# Shaping a nanobody interface against a bacterial CRISPR-associated protein

The starting design was a 124-residue nanobody whose three binding loops rested against a largely helical surface of a bacterial CRISPR-associated protein.

Target sequence: MKLFLFFSHKLTDEQIIDAKNSLKISEFVNLPSDLQANFSQVPAEFGENELLNYAKSFFEYLDKNAKSEDFALIQGDFGLTFLLVKFCLENDITPLYATTKRDVVINENGLKTSIFKHVKFRKYVI

Starting design: QVQLVESGGGLVQAGGSLRLSCAASRYPFFFVTMAWFRRAPGKEREFVAAISLFDGSTYYADSVKGRFTISRDHAKNTVSLQMNSLRPEDTAVYYCAIGRFFAPPTLPESMKYWGQGTRVTVSA

Here is the predicted structure of the unmutated complex.
């Protein structure tokens, strides 16, 4: 099974291990560079019709490259994420997001800092 | 769970008209194709018509082109099939179905959800 990465960061080693173990992922698929750029930089001035049109290239990408029962990790612009999640749910692709736990630790200087530790991949539900 | 409910079937004389409707429950679908298939007694299901809920593209079997019109209503999450110039060979149980966004709309195996069907009888 493939995990399509609609995601602006690299997966951590812990996330890779979890995806392989809990979801049986055999292949991690990055977006092509043009789609990745568009995913990461959704224009703030877009209205709803413009955003829907913007999403079409991602729908075409998933149609061409994804199979039934594949997974998509989707974390980005709220509007585009919603459209992609709805498309996946309607088309037999399982949309996910990663959950993290914030730990507050005190460094050597006594300053509080936050680290974010991977917990699980959670399915979008409706 | 998703439920598809067909309505509008019945008995009509040859040359007459019927309008079938299909309602999808639960939530409005948008990124799917909705289709009508039919099954005459002793025959396999055959494709009749389909419409993309996303862009409104329509598909028709050759046997119904020019006589049947498929349409969608986003607000009601429904699809309708206007059947004109009906013939006795149109007699069948008509099924509504939902398929994947880009899956071939003419293949029964491409369909994810099926209705229970509504009976259409066209008398000579």
């Amino acid at each position: 099974m493939k995990l399509f990465l609609f995601f602006s960061h690299k997966l951590t080693d812990e996330q890779i291990i979890d995806a392989k173990n809990s979801l049986k992922i055999s292949e991690f698929v990055n977006l092509p560079s043009d789609l990745q750029a568009n995913f990461s930089q959704v224009p703030a001035e877009f209205g709803e019709n413009e955003l829907l049109n913007y999403a079409k290239s991602f729908f075409e990408y998933l149609d061409k490259n994804a199979k039934s029962e594949d997974f998509a990790l989707i974390q980005g612009d709220f509007g585009l994420t919603f459209l992609l999640v709805k498309f996946c749910l309607e088309n037999d692709i399982t949309p996910l997001y990663a959950t993290t736990k914030r730990d507050v630790v005190i460094n050597e200087n006594g300053l509080k800092t936050s680290i974010f530790k991977h917990v699980k991949f959670r399915k979008y539900v409706i | 769970q998703v439920q598809l409910v067909e309505s509008g079937g019945g008995l009509v004389q040859a040359g007459g008209s019927l309008r079938l409707s299909c309602a999808a429950s639960r939530y409005p679908f948008f990124f799917v194709t909705m289709a009508w298939f039919r099954r005459a007694p002793g025959k396999e299901r055959e494709f009749v018509a389909a419409i993309s809920l996303f862009d409104g593209s329509t598909y028709y079997a050759d046997s119904v082109k020019g006589r049947f019109t498929i349409s969608r209503d986003h607000a009601k999450n429904t699809v309708s099939l206007q059947m004109n110039s009906l013939r006795p060979e149109d007699t069948a149980v008509y099924y509504c179905a939902i398929g994947r966004f880009f899956a071939p709309p003419t293949l029964p195996e491409s369909m994810k959800y099926w209705g229970q069907g509504t009976r259409v009888t066209v008398s000579a």

Residues are numbered sequentially along each chain, not by an antibody scheme. In the binder's CDR1, Y27 through F31 ran along the target helix bearing K86, F87, E90 and N91, making backbone hydrogen bonds and side-chain contacts. F54 of CDR2 leaned on target K56. In CDR3, F101 and F102 met target F87 and F59, respectively, while R100 and K112 formed salt bridges with target D63 and D92.

All structures and changes in binding were computed, and none was checked by experiment. Each variant was made from, and compared with, the best design so far, called the reference.

## CDR1 along the target helix

The edit P28S replaced a proline whose backbone hydrogen-bonded to target K86. Predicted binding by this variant resembled that of the reference, and proline was retained. Serine kept the bond, and binder Y113 gained one to target D92. The backbone contact apparently did not require the proline ring.

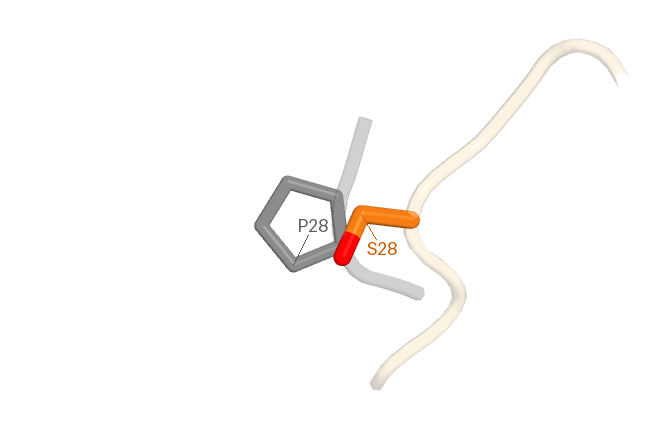
P28S is shown with the old side chain gray and the new one orange; target residues, blue in other close-ups, are too distant to be drawn. Throughout, dashed lines are the polar contacts of just the one model drawn; a bond that most other predictions lack is treated as absent in the text.

V32R put arginine in place of a valine that only grazed target E90. Carrying it, the binder was predicted to be severely impaired relative to the reference. No reliable bound arrangement emerged. Although arginine could in principle pair with E90, it may have been too long for this space.

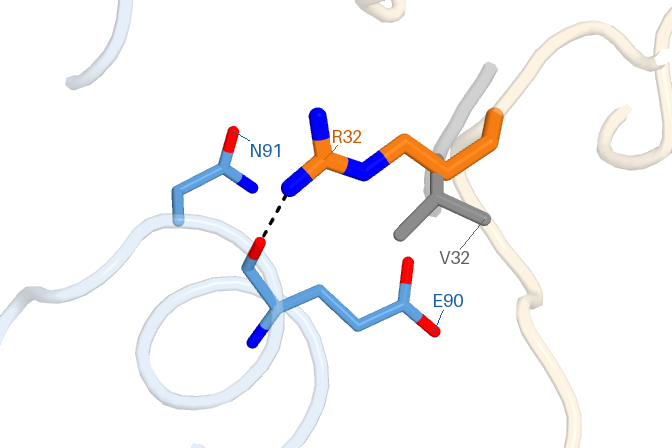
V32R is shown with target E90 and N91.

F30S removed a ring that lay against target L52, at a position whose backbone bonded to target E90. Introduced into this binder, it was a predicted improvement for binding, and the variant became the reference. Serine kept the backbone bond and gave up the L52 contact. The ring was evidently dispensable, though the contacts did not explain why its removal helped.

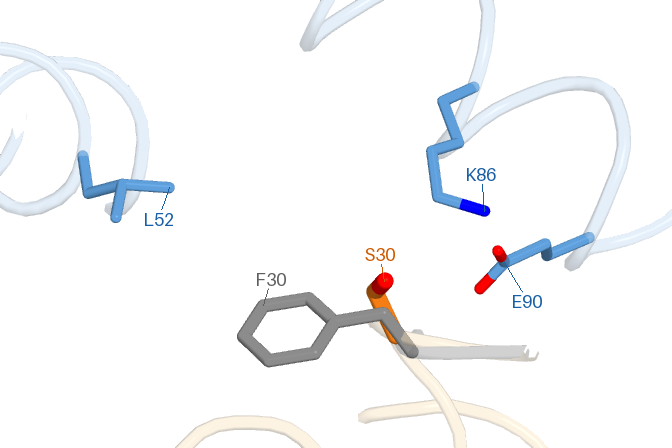
F30S is shown with target L52, K86 and E90.

S30E and V32G together changed that serine, bonded to target E90, and the valine lying lightly against target E90 and N91. With both edits, engagement was expected to be greatly impaired. The binder could not be placed with confidence. Repulsion between glutamate and target E90, or a loop loosened by glycine, could have been responsible, but the pair did not separate these effects.

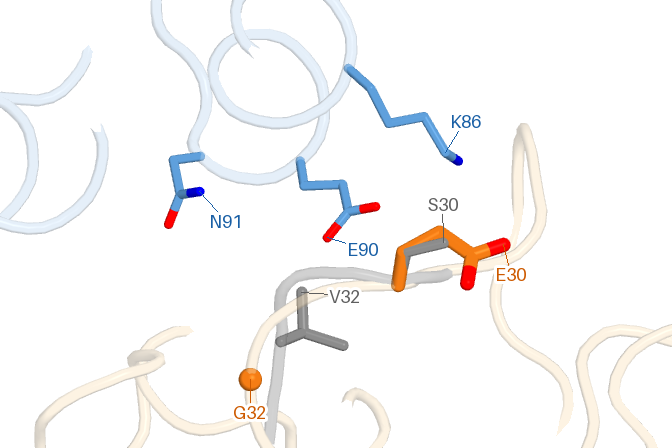
S30E and V32G are shown with target K86, E90 and N91.

## Side chains around target E90 and D92

Y27R replaced a tyrosine resting on target E90 and I126, while R100A shortened an arginine that, in this reference, only skimmed target D63, A66, S68 and N91. Computed binding by the double variant trailed far behind that of the reference. No dependable model of the complex resulted, and the loss could not be assigned to either edit.

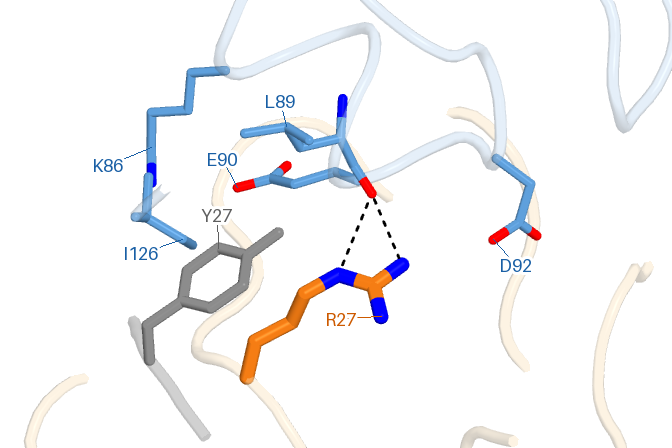
Y27R is shown with target K86, L89, E90, D92 and I126.

F31W enlarged a ring nestled among target L52, F59, K86, F87 and E90, at a position with backbone bonds to target E90 and N91. Carrying tryptophan, the binder was modelled as much poorer in binding than the reference. Its placement became uncertain, suggesting that a site fitted to phenylalanine had little room for an indole.

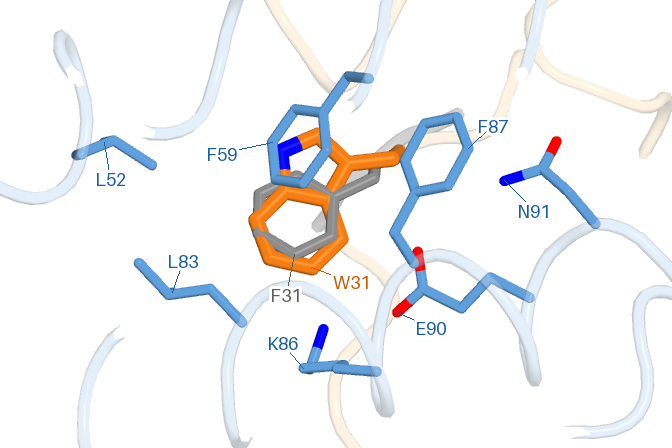
F31W is shown amid target residues including L52, F59, F87 and E90.

V32L added a carbon to the valine bordering target E90 and N91. This edit was a predicted setback for binding. Leucine pressed more fully against E90, but binder F31 lost contact with target L52. The extra bulk may have shifted the neighbouring ring, so that closer packing at one position cost packing at another.

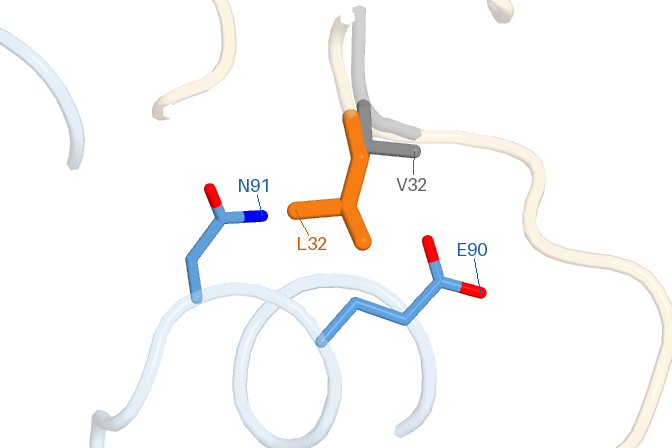
V32L is shown beside target E90 and N91.

K112N replaced the lysine that formed a salt bridge with target D92 and a hydrogen bond to the backbone of target E90. Once the binder took on this edit, its engagement was expected to weaken. Asparagine barely reached D92, probably because it lacked both the length and the positive charge of lysine.

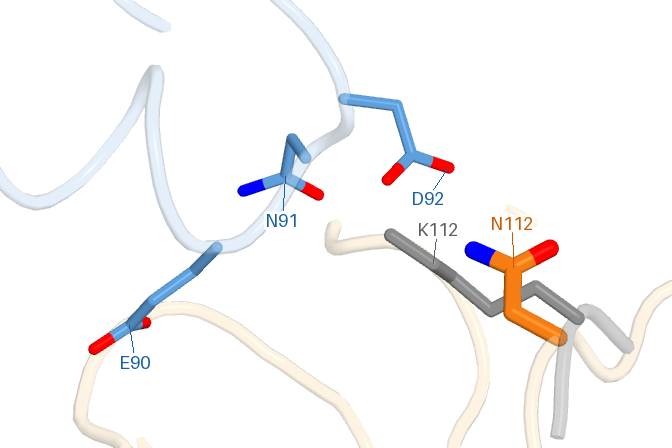
K112N is shown with target E90, N91 and D92.

Y27V exchanged the tyrosine lying across target E90 and I126 for a small branched residue. Predicted binding by this variant fell short of that of the reference. Valine made only a glancing contact with target K86 and seemed too short to cover the surface spanned by the ring.

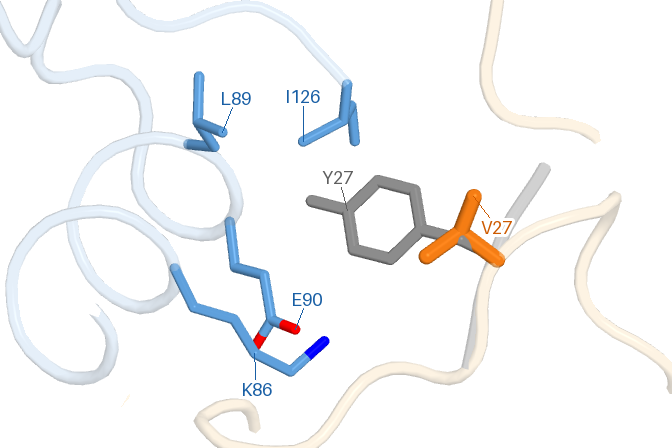
Y27V is shown with target K86, L89, E90 and I126.

## CDR3 and its neighbouring loops

F54V and F101G removed two rings at once. Binder F54 had rested on target K56 and F59, and binder F101 on target F59 and F87, with a backbone bond to target N91. Carrying both edits, the binder was essentially unchanged in predicted binding, and neither was kept. Valine only brushed its former partners, and glycine preserved the backbone bond. Binder F31 traded packing against target E90 for target L83, while binder V32 settled against E90. This rearrangement may have offset the missing rings.

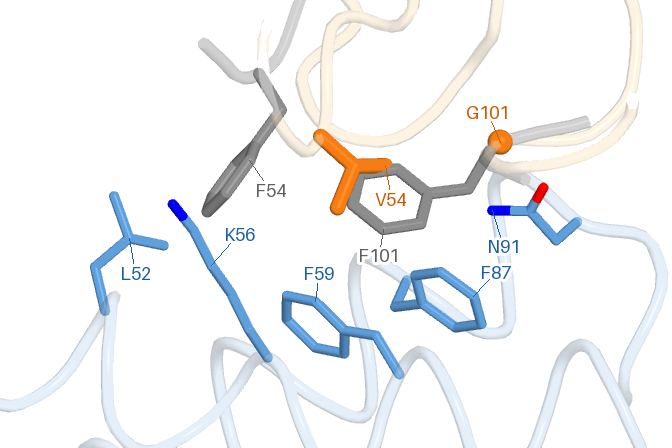
F54V and F101G are shown with target L52, K56, F59, F87 and N91.

K112R substituted arginine for the lysine that reached target D92 and the backbone of target E90. The edit was computed to be an improvement for binding, and it joined F30S in the reference. Arginine kept both interactions and also lay against target N91 and D92. Elsewhere, binder V32 closed on target E90, binder R100 bonded to the backbone of target A66, and packing against target D63 passed from binder F102 to F101. The broad guanidinium group probably added contact while preserving the charge pair.

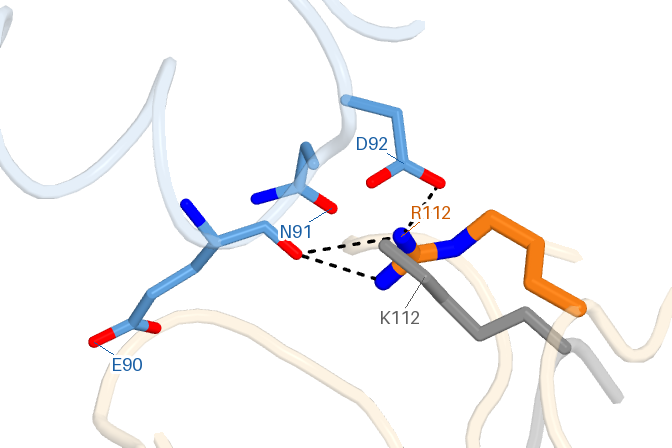
K112R is shown with target E90, N91 and D92.

Y27I and R100H were made together. The tyrosine had covered target E90 and I126 and bonded to the target backbone at L89 and E90; the arginine had paired with target D63 and bonded to the backbone of target A66. With these edits, engagement was expected to be severely impaired. No trustworthy pose was obtained. Loss of the ring, the salt bridge or both could have accounted for the decline.

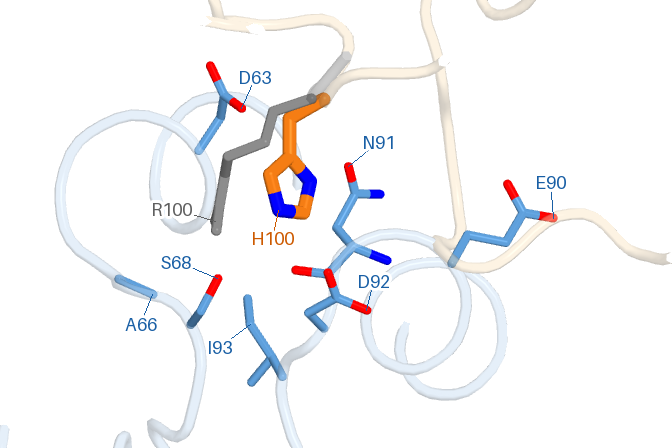
R100H, laid onto the earlier design's pose, is shown with target residues including D63, A66, S68 and N91.

P28T changed the proline whose backbone bonded to target K86, and F102L changed a phenylalanine that lay on target E60 and bonded through its backbone to target D63. Predicted binding by this variant far surpassed that of the reference, and both edits were carried forward. Threonine kept the K86 bond, whereas leucine only lightly touched target K56, E60 and D63. Binder Y27 gained packing against target L89, and binder F101 reached target E60 while losing its backbone bond to target N91. The neighbouring rings may have settled more favourably, but neither edit could be credited alone.

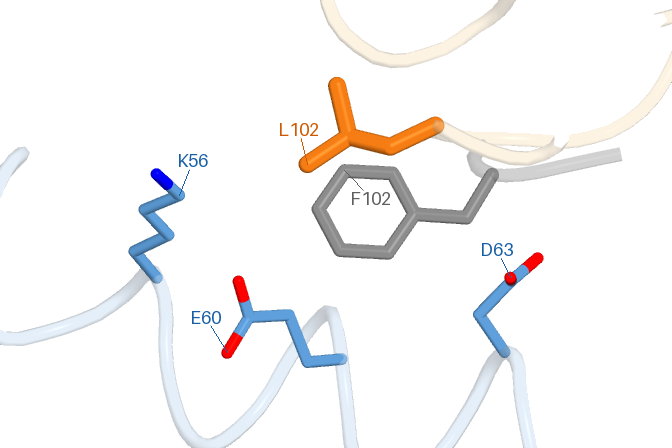
F102L is shown with target K56, E60 and D63.

## Contacts with target D63 and N91

F101K replaced a ring that now touched target F59, E60, D63 and F87, at a position with a backbone bond to D63. Carrying lysine, the binder was predicted to bind far more weakly than the reference. Lysine retained only the F87 packing, and its backbone bonded to target N91 instead. Among other shifts, binder Y27 gained hydrogen bonds to target K86 and E90 but lost packing on target L89, and binder Y113 lost its bond to target D92. A flexible cation apparently suited this partly aromatic surface poorly.

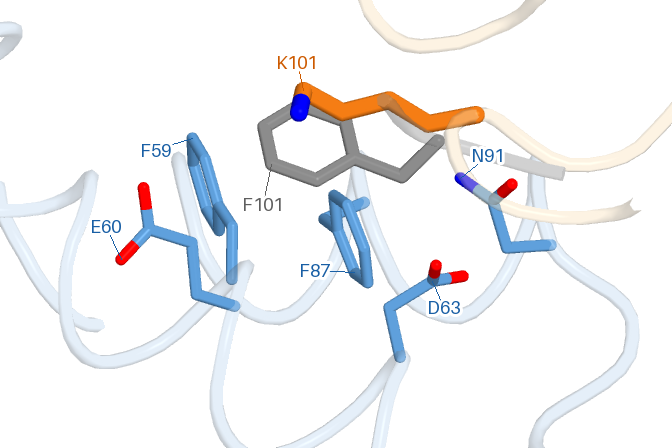
F101K is shown with target F59, E60, D63, F87 and N91.

F101R exchanged the same ring, set against target F59, E60, D63 and F87, for arginine. In this binder, the edit was a large predicted setback. Arginine formed a salt bridge with D63 and a backbone bond to target N91, but the ring's packing vanished and binder R100 lost its own bridge to D63. Because glycine had been tolerated here, albeit alongside F54V in an earlier reference, adding a long cation may have mattered more than removing the ring.

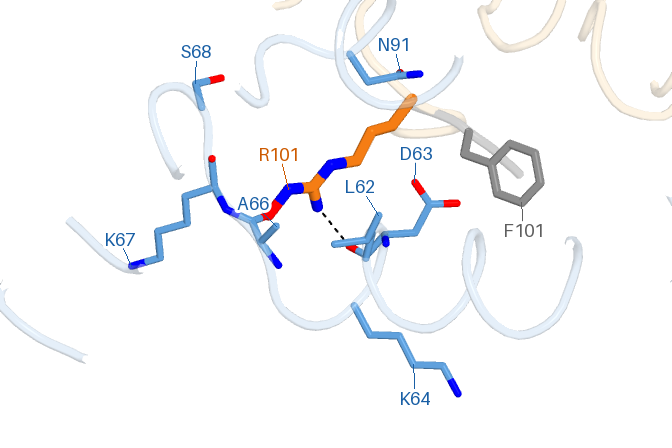
F101R is shown with target residues including L62, D63, A66 and N91.

V32S placed a small polar residue where valine now sat against target E90. With this edit, engagement was expected to fall sharply. Serine scarcely touched E90, and binder F31 lost both its contact with target L52 and its backbone bond to target N91. Together with the larger replacements, this suggested that valine's size and branched, nonpolar shape helped position F31.

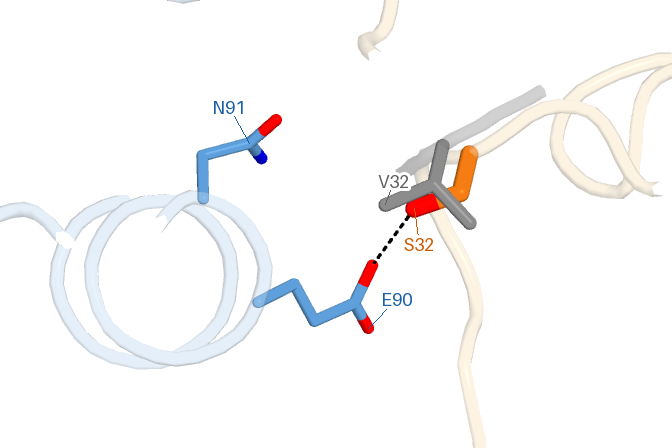
V32S is shown beside target E90 and N91.

A103S altered an alanine at the fringe of target D63, while R112N replaced the arginine that engaged target N91, D92 and the backbone of E90. Modelled binding by this variant lagged far behind that of the reference. Serine remained marginal, asparagine only grazed D92, and the backbone bond of binder F101 moved from target D63 to N91. The lost salt bridge probably contributed, given the K112N result, although a role for A103S could not be excluded.

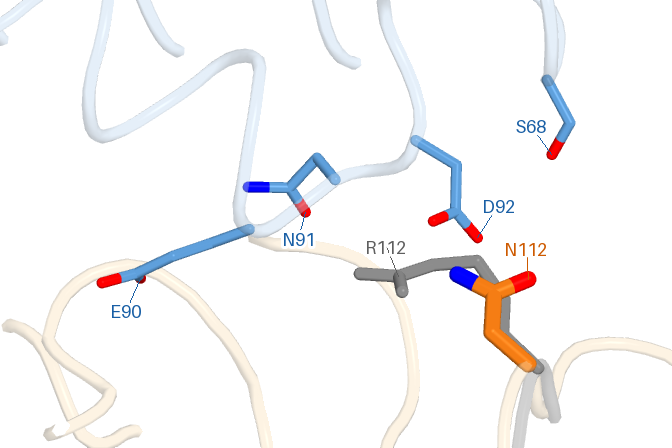
R112N is shown with target S68, E90, N91 and D92.

## The interface as a whole

The highest-ranked design carried P28T, F30S, F102L and K112R. Its predicted binding was far better than that of the starting design, and its interface was modelled with confidence.

Final design: QVQLVESGGGLVQAGGSLRLSCAASRYTFSFVTMAWFRRAPGKEREFVAAISLFDGSTYYADSVKGRFTISRDHAKNTVSLQMNSLRPEDTAVYYCAIGRFLAPPTLPESMRYWGQGTRVTVSA

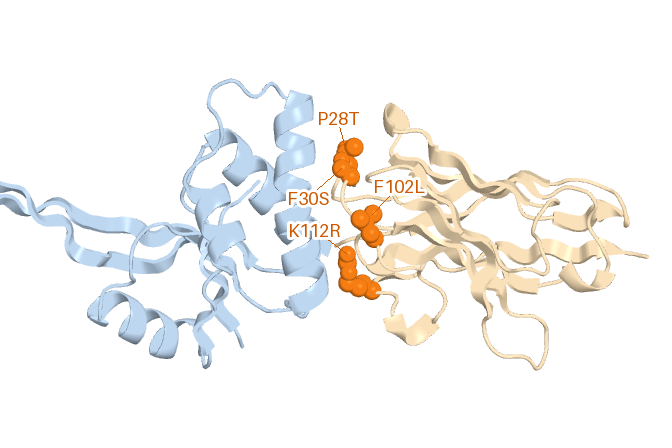
The final complex is shown with the target pale blue, the binder pale orange and the side chains that differ from the start as orange spheres.

In the binder's CDR1, the predictions favoured tyrosine at 27 across target L89, E90 and I126, phenylalanine at 31 against target L52, F59 and F87, and valine at 32 beside it. Positions 28 and 30 bonded through their backbones and accommodated small polar side chains, threonine and serine.

In CDR3, they favoured a long cation at 112, preferably arginine, facing target D92. The best design also kept arginine at 100 opposite target D63 and phenylalanine at 101, although the former was never edited alone and the latter could be removed together with the ring at binder position 54. Leucine at 102 was favoured in combination with threonine at 28.

The changes to avoid in the binder, by these predictions, were removing the ring at 27, enlarging it at 31, moving to either a larger or a smaller residue at 32, placing a positive charge at 101, and putting a short neutral side chain at 112.